# Tuning a nanobody against a putative nucleotidyltransferase

The target is a putative nucleotidyltransferase from Cyanophyceae: MSSLILSRQLQQTLKQLKQQLQNTYQDQLVNLILFGSQARGDAEPDSDVDILVILAKDVNPVAEIKHNNPLISGLSLETDQLINCIYLSEKDWHHLKTPLLQNIRKEGIFV

The starting binder is a nanobody, numbered sequentially along its chain: QVQLVESGGGLVQPGRSLRLSCAASGYNLEYAPMAWYRQAPGKQRELVASILNAVRSEYADSVKGRFTISRDNGKNTVYLQMNSLKPEDTAVYYCNVIIEDYWGQGTQVTVSS

Folding the sequences together gives this model.
């Protein structure tokens, strides 16, 4: 039992994802935070890779999902992992207190 | 340019304690997943401890209960407190930024009578 640390595969996926999102957003990319079962350490082999993307701009989540769909779908296929991203402005990250965001602040792993 | 510098190693008798430090420049360690590895002569480098976020730290079985990883964001530094040292803890200890895969140069710890 086993894993003291994120799996090698997950580490490589996170590194690639960060690199590609940095290329897309450049200085607007504030942070990437891994959350969900992968961050808690209780992931099953086929668990999703859940990511919070924090951006230094106003965010329309639907627009960001559509913009990044080719990148996320391509990386998911390449790595054989289902990657899910949600997008949030830095302002909302600091001010919103939804249950999801509070869990991410508690359990999330910064990428 | 990212630089990680380990310090705090040395020669100590069995049963004693040492505290290793890993100070970063050019990279903000706040919240970053960090690890300590060690490599003994003739052996492969092995994971010793990791700190994944503010509340999660994990340890190799061989060091559980004796070693503690921690961080001080104000000093941009990660620590490894090593208590009840044994000769088998003799190794070069390295800190590592897990996601970016940055490494320090290492600090020697020697536990001998």
């Amino acid at each position: 039992m086993s894993s003291l640390i994120l799996s090698r595969q997950l580490q490589q996926t996170l590194k690639q994802l960060k690199q590609q999102l940095q290329n897309t957003y450049q200085d607007q990319l504030v942070n990437l935070i891994l959350f969900g079962s992968q961050a808690r350490g209780d992931a099953e082999p086929d668990s999703d890779v859940d990511i919070l993307v924090i951006l230094a701009k106003d965010v329309n989540p639907v627009a960001e999902i559509k913009h990044n769909n080719p990148l996320i779908s391509g990386l998911s296929l390449e790595t054989d992992q289902l990657i899910n991203c949600i997008y949030l402005s830095e302002k909302d990250w600091h001010h919103l207190k939804t249950p999801l965001l509070q869990n991410i602040r508690k359990e999330g792993i910064f990428v | 340019q990212v630089q990680l510098v380990e310090s705090g190693g040395g020669l100590v008798q069995p049963g004693r304690s040492l505290r290793l430090s890993c100070a970063a420049s050019g990279y903000n360690l706040e919240y970053a997943p960090m690890a300590w590895y060690r490599q003994a002569p003739g052996k492969q480098r092995e994971l010793v401890a990791s700190i994944l976020n503010a509340v999660r730290s994990e340890y190799a079985d061989s060091v559980k209960g004796r070693f503690t990883i921690s961080r001080d964001n104000g000093k941009n530094t990660v620590y490894l407190q090593m208590n009840s040292l044994k000769p088998e803890d003799t190794a070069v200890y390295y800190c590592n930024v897990i996601i970016e895969d940055y490494w320090g140069q290492g600090t020697q710890v020697t536990v001998s009578s």

All structures and binding outcomes here come from computation, and none has been measured.

## 1. R56Y and I99A

Think of R56Y with I99A as a large downgrade to predicted binding. In the starting design, CDR2's R56 hydrogen-bonds to the backbone of the target's A39, and CDR3's I99 packs against the target's V111. The variant has no reliable pose. Losing either arginine's reach or isoleucine's bulk could be responsible, and the starting design remains the reference.

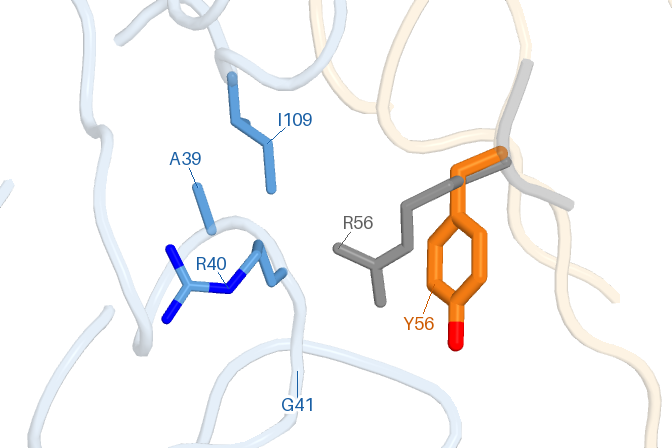
R56Y overlaid on the earlier pose near target A39 and R40, with the old side chain gray, the new one orange and target residues blue. These views use one predicted model apiece and draw its polar contacts as dashes; only those that persist from model to model count as bonds in the text.

## 2. I98L

Swapped into the reference, the I98L change greatly boosts predicted binding. This CDR3 residue keeps touching the target's Q11 and trades target I5 for L4. Binder L52 and E58 pick up I5 as framework L47 lets go of it, and binder I99 reaches target L6.

Leucine is the same size as isoleucine but branches farther from the backbone, which may fit the target's hydrophobic N-terminal loop better. This variant becomes the reference.

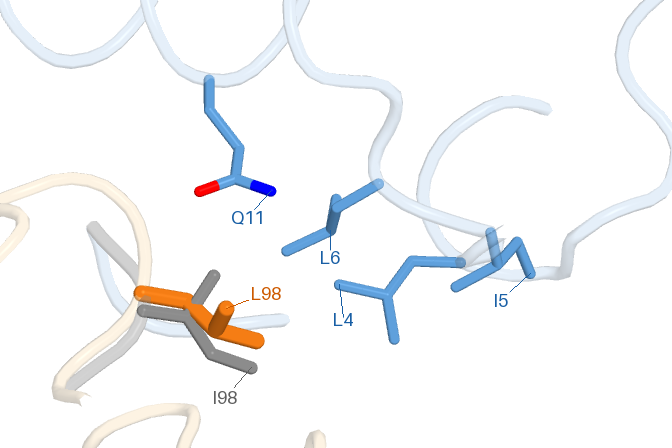
I98L beside target L4, I5, L6 and Q11.

## 3. Y31N, P33Y and I99P

Given Y31N, P33Y and I99P, predicted binding drops steeply, and no dependable pose emerges. In the reference, CDR1's Y31 and P33 rest on the target's F110 and I109. Binder I99 nestles among target L6, Q11, L14, K15 and V111, with a backbone hydrogen bond to Q11. Proline has no backbone NH to donate, a plausible liability, though all three changes disturb existing contacts.

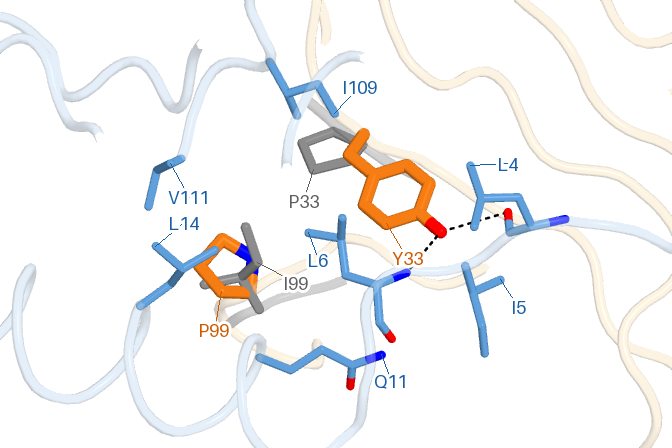
I99P and P33Y among target L6, Q11, L14, I109 and V111.

## 4. Y59F, L98A and D101G

Think of Y59F, L98A and D101G together as a major predicted setback. Where binder L98 lay against the target's L4 and Q11, alanine only grazes I5 and Q11. Binder F59 brushes target L4, and position 101 has no lasting contact before or after. Lost leucine packing is a likely cost, although it is not tested alone.

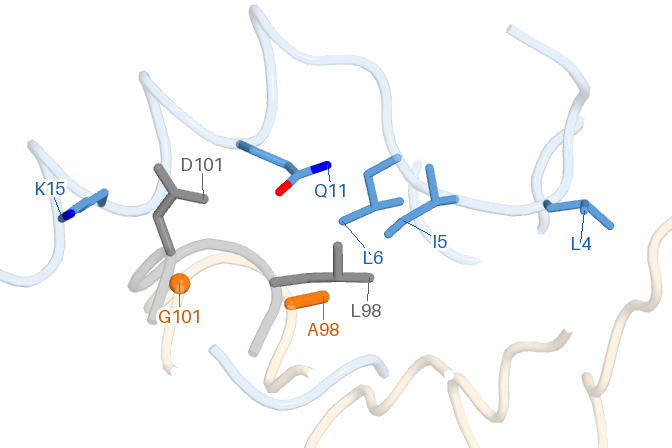
L98A and D101G with target L4, I5, Q11 and K15.

## 5. Y27F and D101F

Introduced into the reference, Y27F and D101F severely impair predicted binding and leave the pose uncertain. Neither CDR1's Y27 nor CDR3's D101 touches the target consistently in the reference, so the contacts don't explain this result.

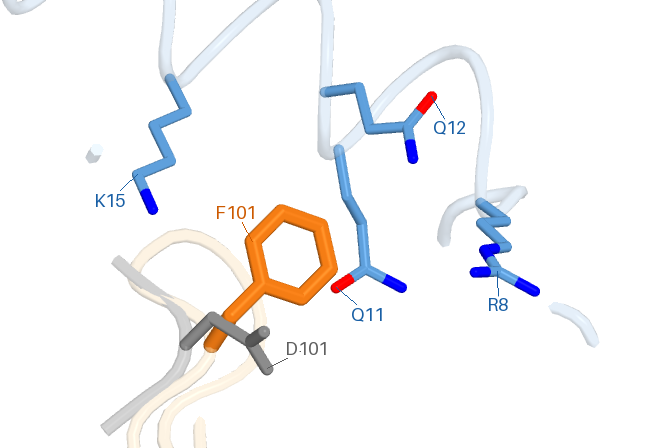
D101F near target R8, Q11, Q12 and K15.

## 6. Y27S and I99T

With Y27S and I99T, computed binding falls sharply, again without a trustworthy pose. Threonine puts a hydroxyl where binder I99 meets the target's greasy L6, L14 and V111. Alanine, proline and threonine at 99 have all appeared in much weaker predictions, suggesting a need for hydrophobic bulk, but each came with other changes.

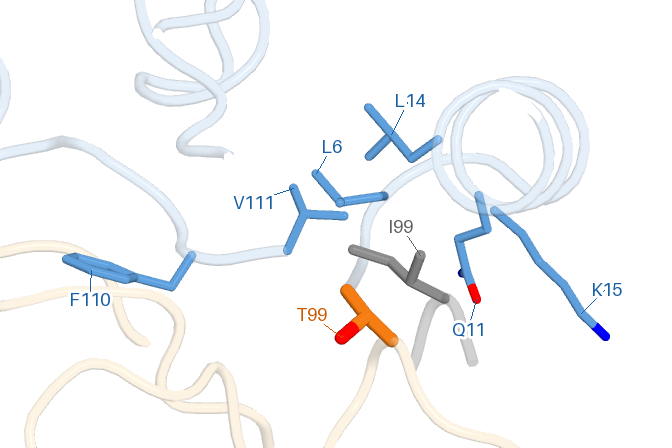
I99T facing target L6, Q11, L14 and V111.

## 7. E58S and Y59F

Think of E58S with Y59F, both in CDR2, as an upgrade to predicted binding. Position 58 moves from the target's I5 to L4, which binder F59 lightly touches. Binder S50 and R56 gain hydrogen bonds to the backbone of target L4 and S3, while R56 gives up one to R40. Binder L47 takes over I5 from L52.

A small, neutral serine may let the target's N-terminal loop settle closer than glutamate does, though the two changes can't be separated. Both go into the new reference.

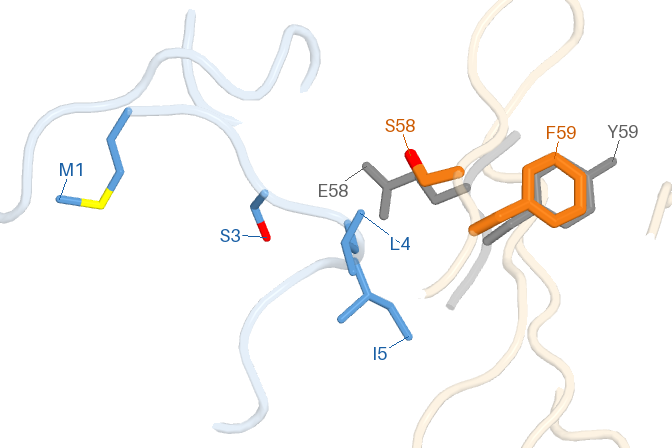
E58S and Y59F alongside target S3, L4 and I5.

## 8. Y31L and L98Y

Swapped into the reference, Y31L and L98Y badly impair predicted binding. Binder L31 still meets the target's F110. Binder Y98 keeps target I5 and Q11, adds L6, and forms hydrogen bonds with L6 and Q11. However, binder I99 loses its L6 packing and Q11 bond, and R56 loses target S3. The larger ring may gain its contacts at its neighbor's expense.

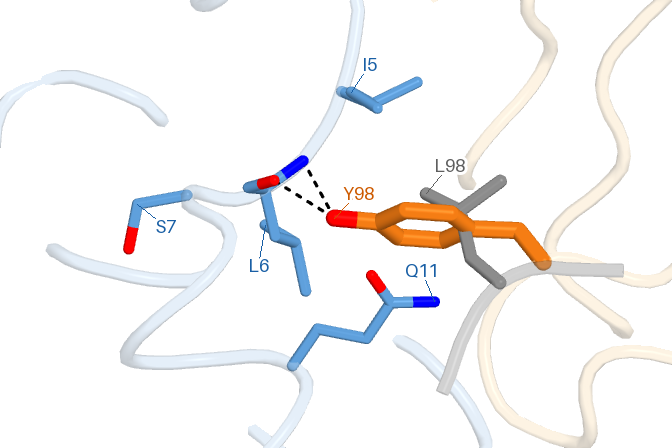
L98Y against target I5, L6 and Q11.

## 9. V55W, R56H and E100Y

Given V55W, R56H and E100Y, predicted binding drops. Binder W55 leans on the target's K106, which valine hardly reached, but H56 holds none of arginine's contacts with target S3, A39 and R40. In CDR3, Y100 packs against target K15 and V111 and replaces the salt bridge to K18 with a hydrogen bond. The extra aromatic packing apparently cannot repay the lost polar contacts.

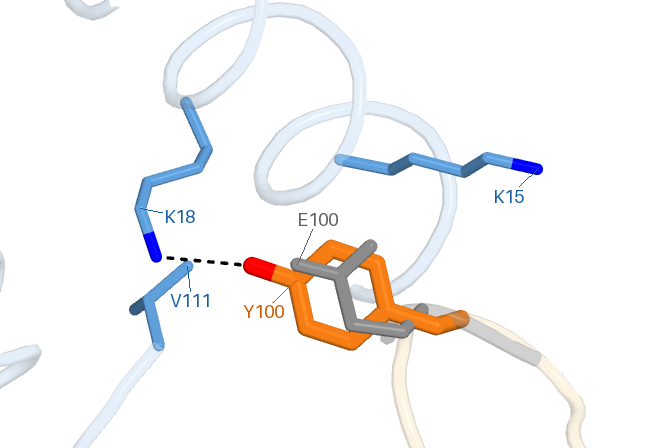
E100Y beside target K15, K18 and V111.

## 10. R56K and E100D

Think of R56K with E100D as neutral for predicted binding. Binder K56 bonds to the backbone of the target's R40 instead of S3 and A39. Binder D100 keeps the salt bridge to target K18 but drops a backbone bond to K15. Both charges survive, which may explain the tolerance. The reference stays as it is.

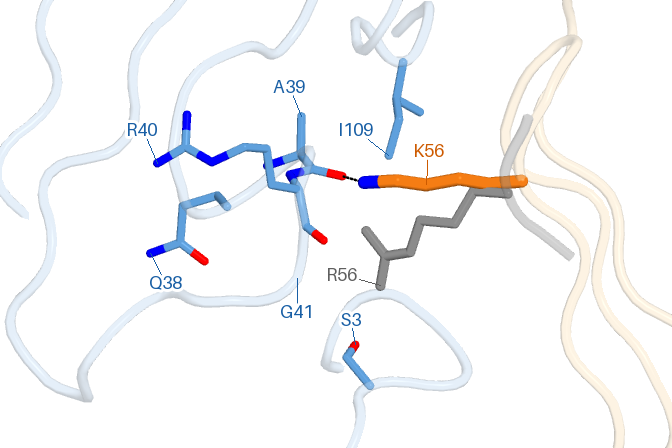
R56K near target S3, A39 and R40.

## 11. P33A, M34A and A54F

Added to the reference, P33A, M34A and A54F boost predicted binding. The pose shifts, and binder position 33 moves from the target's I109 to F110. CDR2's F54 also reaches F110, which alanine did not, while position 34 stays out of contact.

Binder Y27 now hydrogen-bonds to target K18, and Y31 gains target V30 and N31. In exchange, binder L47 and S50 release target L4, and N53 loses its bond to E107. Closer packing around F110 is an appealing explanation, but no single change can take the credit. All three carry forward into the new reference.

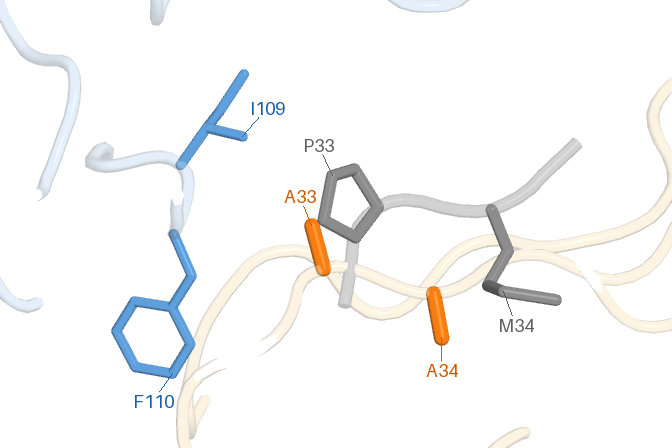
P33A and M34A with target I109 and F110.

## 12. A32P and E100N

With A32P and E100N, predicted binding plunges. Neutral N100 cannot keep the salt bridge to the target's K18 and only skims it. Binder P32, like alanine, hardly touches target F110. The pose moves, separating binder Y27 from K18 and Y31 from target V30 and N31. Lost charge pairing would fit the other results at 100, although proline may also distort CDR1.

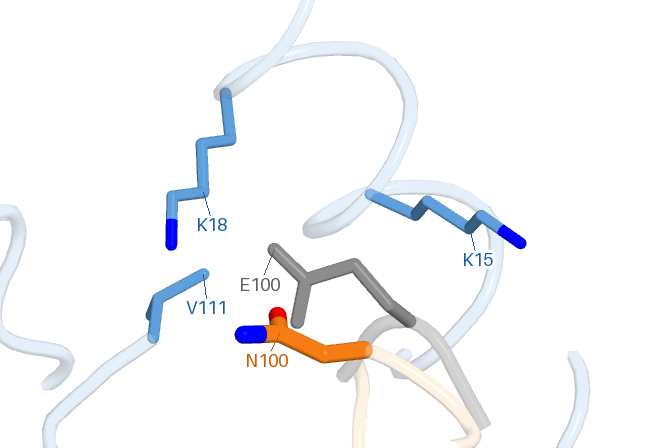
E100N next to target K15, K18 and V111.

## 13. D101Y

Think of D101Y as a large downgrade to modelled binding. In the current reference, binder D101 forms a salt bridge with the target's R8, while tyrosine finds no stable partner. Backbone bonds from binder Y37 to target S3 and from I99 to Q11 also disappear.

The acid appears valuable. Yet variants replacing it fared badly before that bridge appeared, so it may also help shape CDR3.

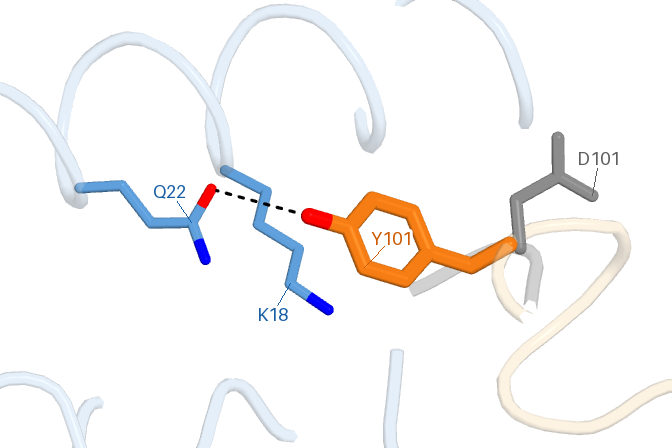
D101Y near target K18 and Q22, with the old binder overlaid on the new pose.

## 14. Y31N

Placed in the reference on its own, Y31N impairs predicted binding. The binder's tyrosine spans the target's V30, N31 and F110, whereas asparagine reaches only the target's N31. Binder L98 also loses target L6, and N53 its bond to K106. A short polar side chain seems unable to cover this largely hydrophobic patch.

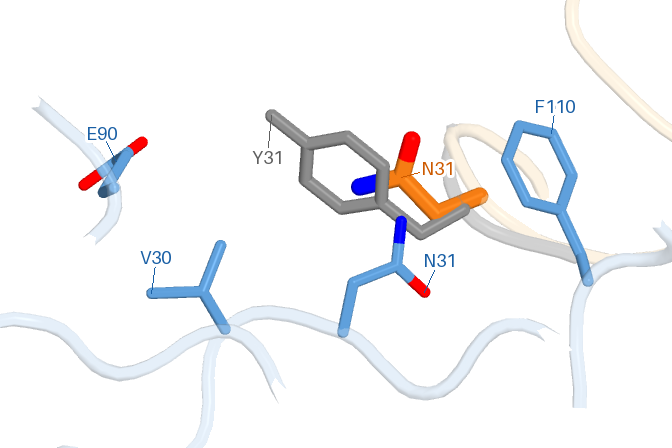
Binder Y31N facing target V30, N31 and F110.

## 15. A32L

Given A32L, expected binding drops a long way. Binder A32 just brushes the target's F110, and leucine adds only glancing contact with K18 and V111. Meanwhile, binder Y27, Y37 and I99 lose their hydrogen bonds to target K18, S3 and Q11. The added bulk probably nudges neighbors out of place without finding a pocket.

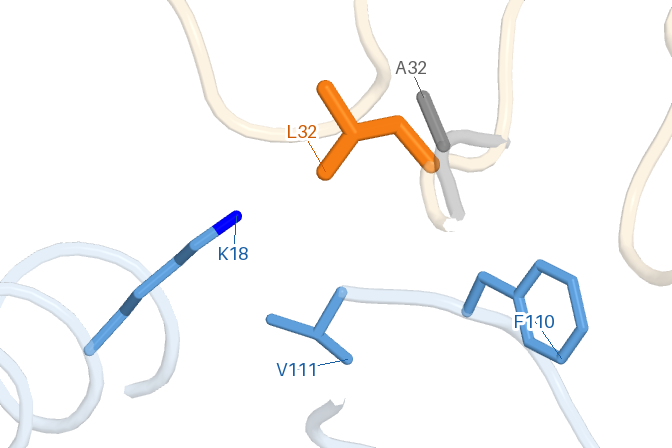
A32L near target K18, F110 and V111.

## 16. Y31W, F54M and L98F

Think of Y31W, F54M and L98F as a heavy blow to predicted binding. Binder W31 keeps tyrosine's partners and adds the target's I54 and W93, while M54 stays on F110. Binder F98 holds target L6 and swaps I5 for Q11 and I109. Elsewhere, binder Y37 and L47 lose target S3 and I5. As in variant 8, a ring at 98 may unsettle the N-terminal loop, though any of these changes could contribute.

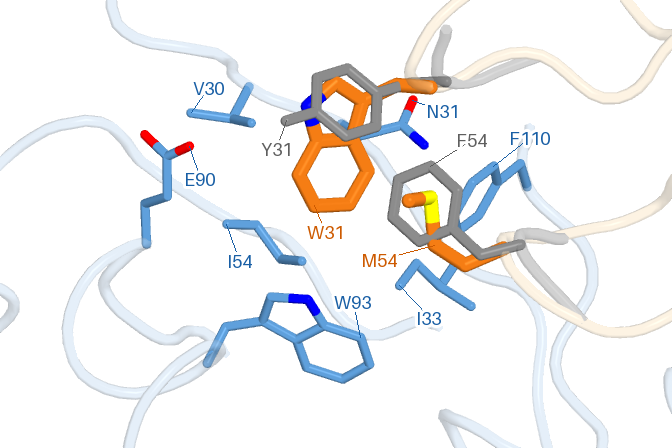
Y31W and F54M among target V30, N31, I54, W93 and F110.

## 17. L52V, V55D and D101Y

Swapped into the reference, L52V, V55D and D101Y sharply weaken predicted binding, with no convincing pose. Binder L52 normally bridges the target's I5 and I109 and pairs backbone to backbone with F110, while V55 skims R105 and K106. Valine may be too short for that bridge, but D101Y is damaging alone, so the CDR2 changes can't be judged.

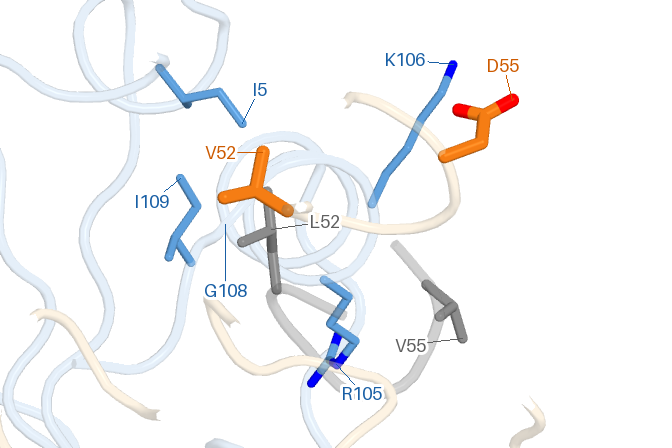
L52V and V55D with target I5, R105, K106 and I109.

## 18. E30D

With E30D in CDR1, predicted binding falls steeply. Glutamate only grazes the target's F110, and aspartate has no persistent contact. The pose shifts: binder L47 and S50 regain target L4, but Y27 loses K18 and Y31 loses target V30 and N31. The slight contact at position 30 doesn't explain so large an effect.

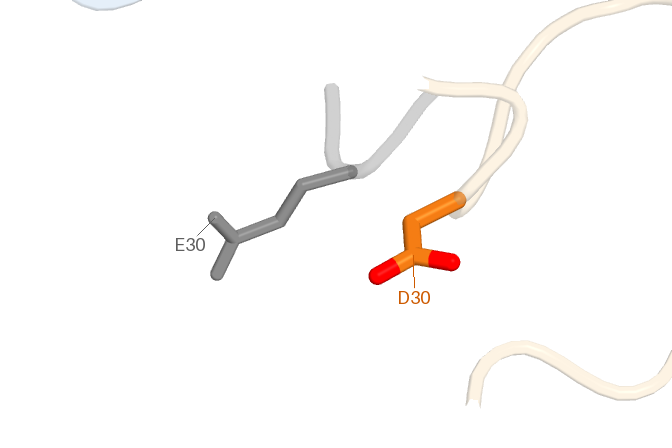
E30D, with no target residue close enough to draw.

## 19. Y31M and R56W

Think of Y31M with R56W as a large predicted downgrade. In a shifted pose, binder M31 leaves the target's V30 and N31 for I33 and G108, keeping F110 and bonding to its backbone. Binder W56 rests on target R40, without arginine's backbone bonds to A39 and E107. Binder N53 picks those up, but Y27, A33 and Y37 lose contacts. Either change could be behind the rearrangement.

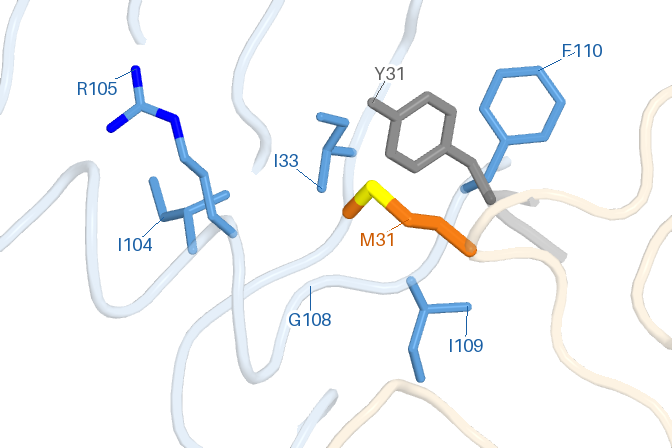
Y31M near target I33, G108 and F110, with the old binder overlaid on the new pose.

## What the target wants

The best design is variant 11, which carries P33A, M34A, A54F, E58S, Y59F and I98L. It has a confidently modelled interface and is predicted to bind far better than the start.

Its sequence is: QVQLVESGGGLVQPGRSLRLSCAASGYNLEYAAAAWYRQAPGKQRELVASILNFVRSSFADSVKGRFTISRDNGKNTVYLQMNSLKPEDTAVYYCNVLIEDYWGQGTQVTVSS

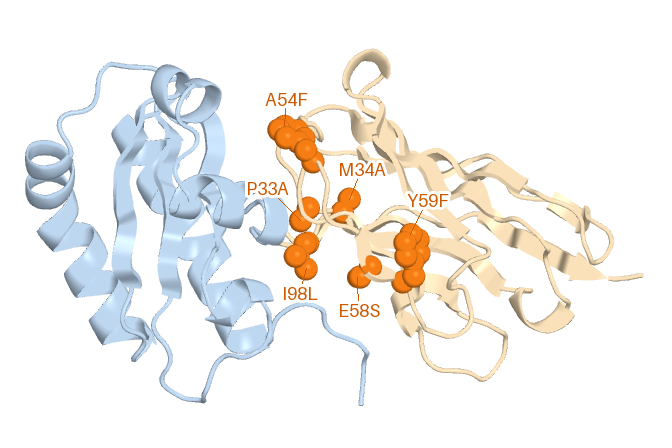
The final complex, with the target pale blue, the binder pale orange and side chains that differ from the start as orange spheres.

The predictions favor covering the target's F110 with binder Y31, A33 and F54, with the tyrosine extending to target V30 and N31. They also favor aliphatic side chains at binder 47, 52, 98 and 99, against target I5, L6, L14, I109 and V111. Leucine at 98 is the only improvement traced to a single change. Serine 58 and phenylalanine 59 help as a pair.

Around that core, the predictions favor acids at binder 100 and 101 for target K18 and R8, and a long, positive side chain at 56. Binder Y27 bonds to K18, while Y37, N53 and R56 bond to the target's backbone.

They disfavor removing those charges, enlarging binder A32, shortening E30 or replacing Y31. Variants with rings at 56 or 98, or smaller residues at 98 or 99, also fare poorly, though always alongside other changes. Throughout, new contacts from a bulkier side chain count for little when established ones are lost around it.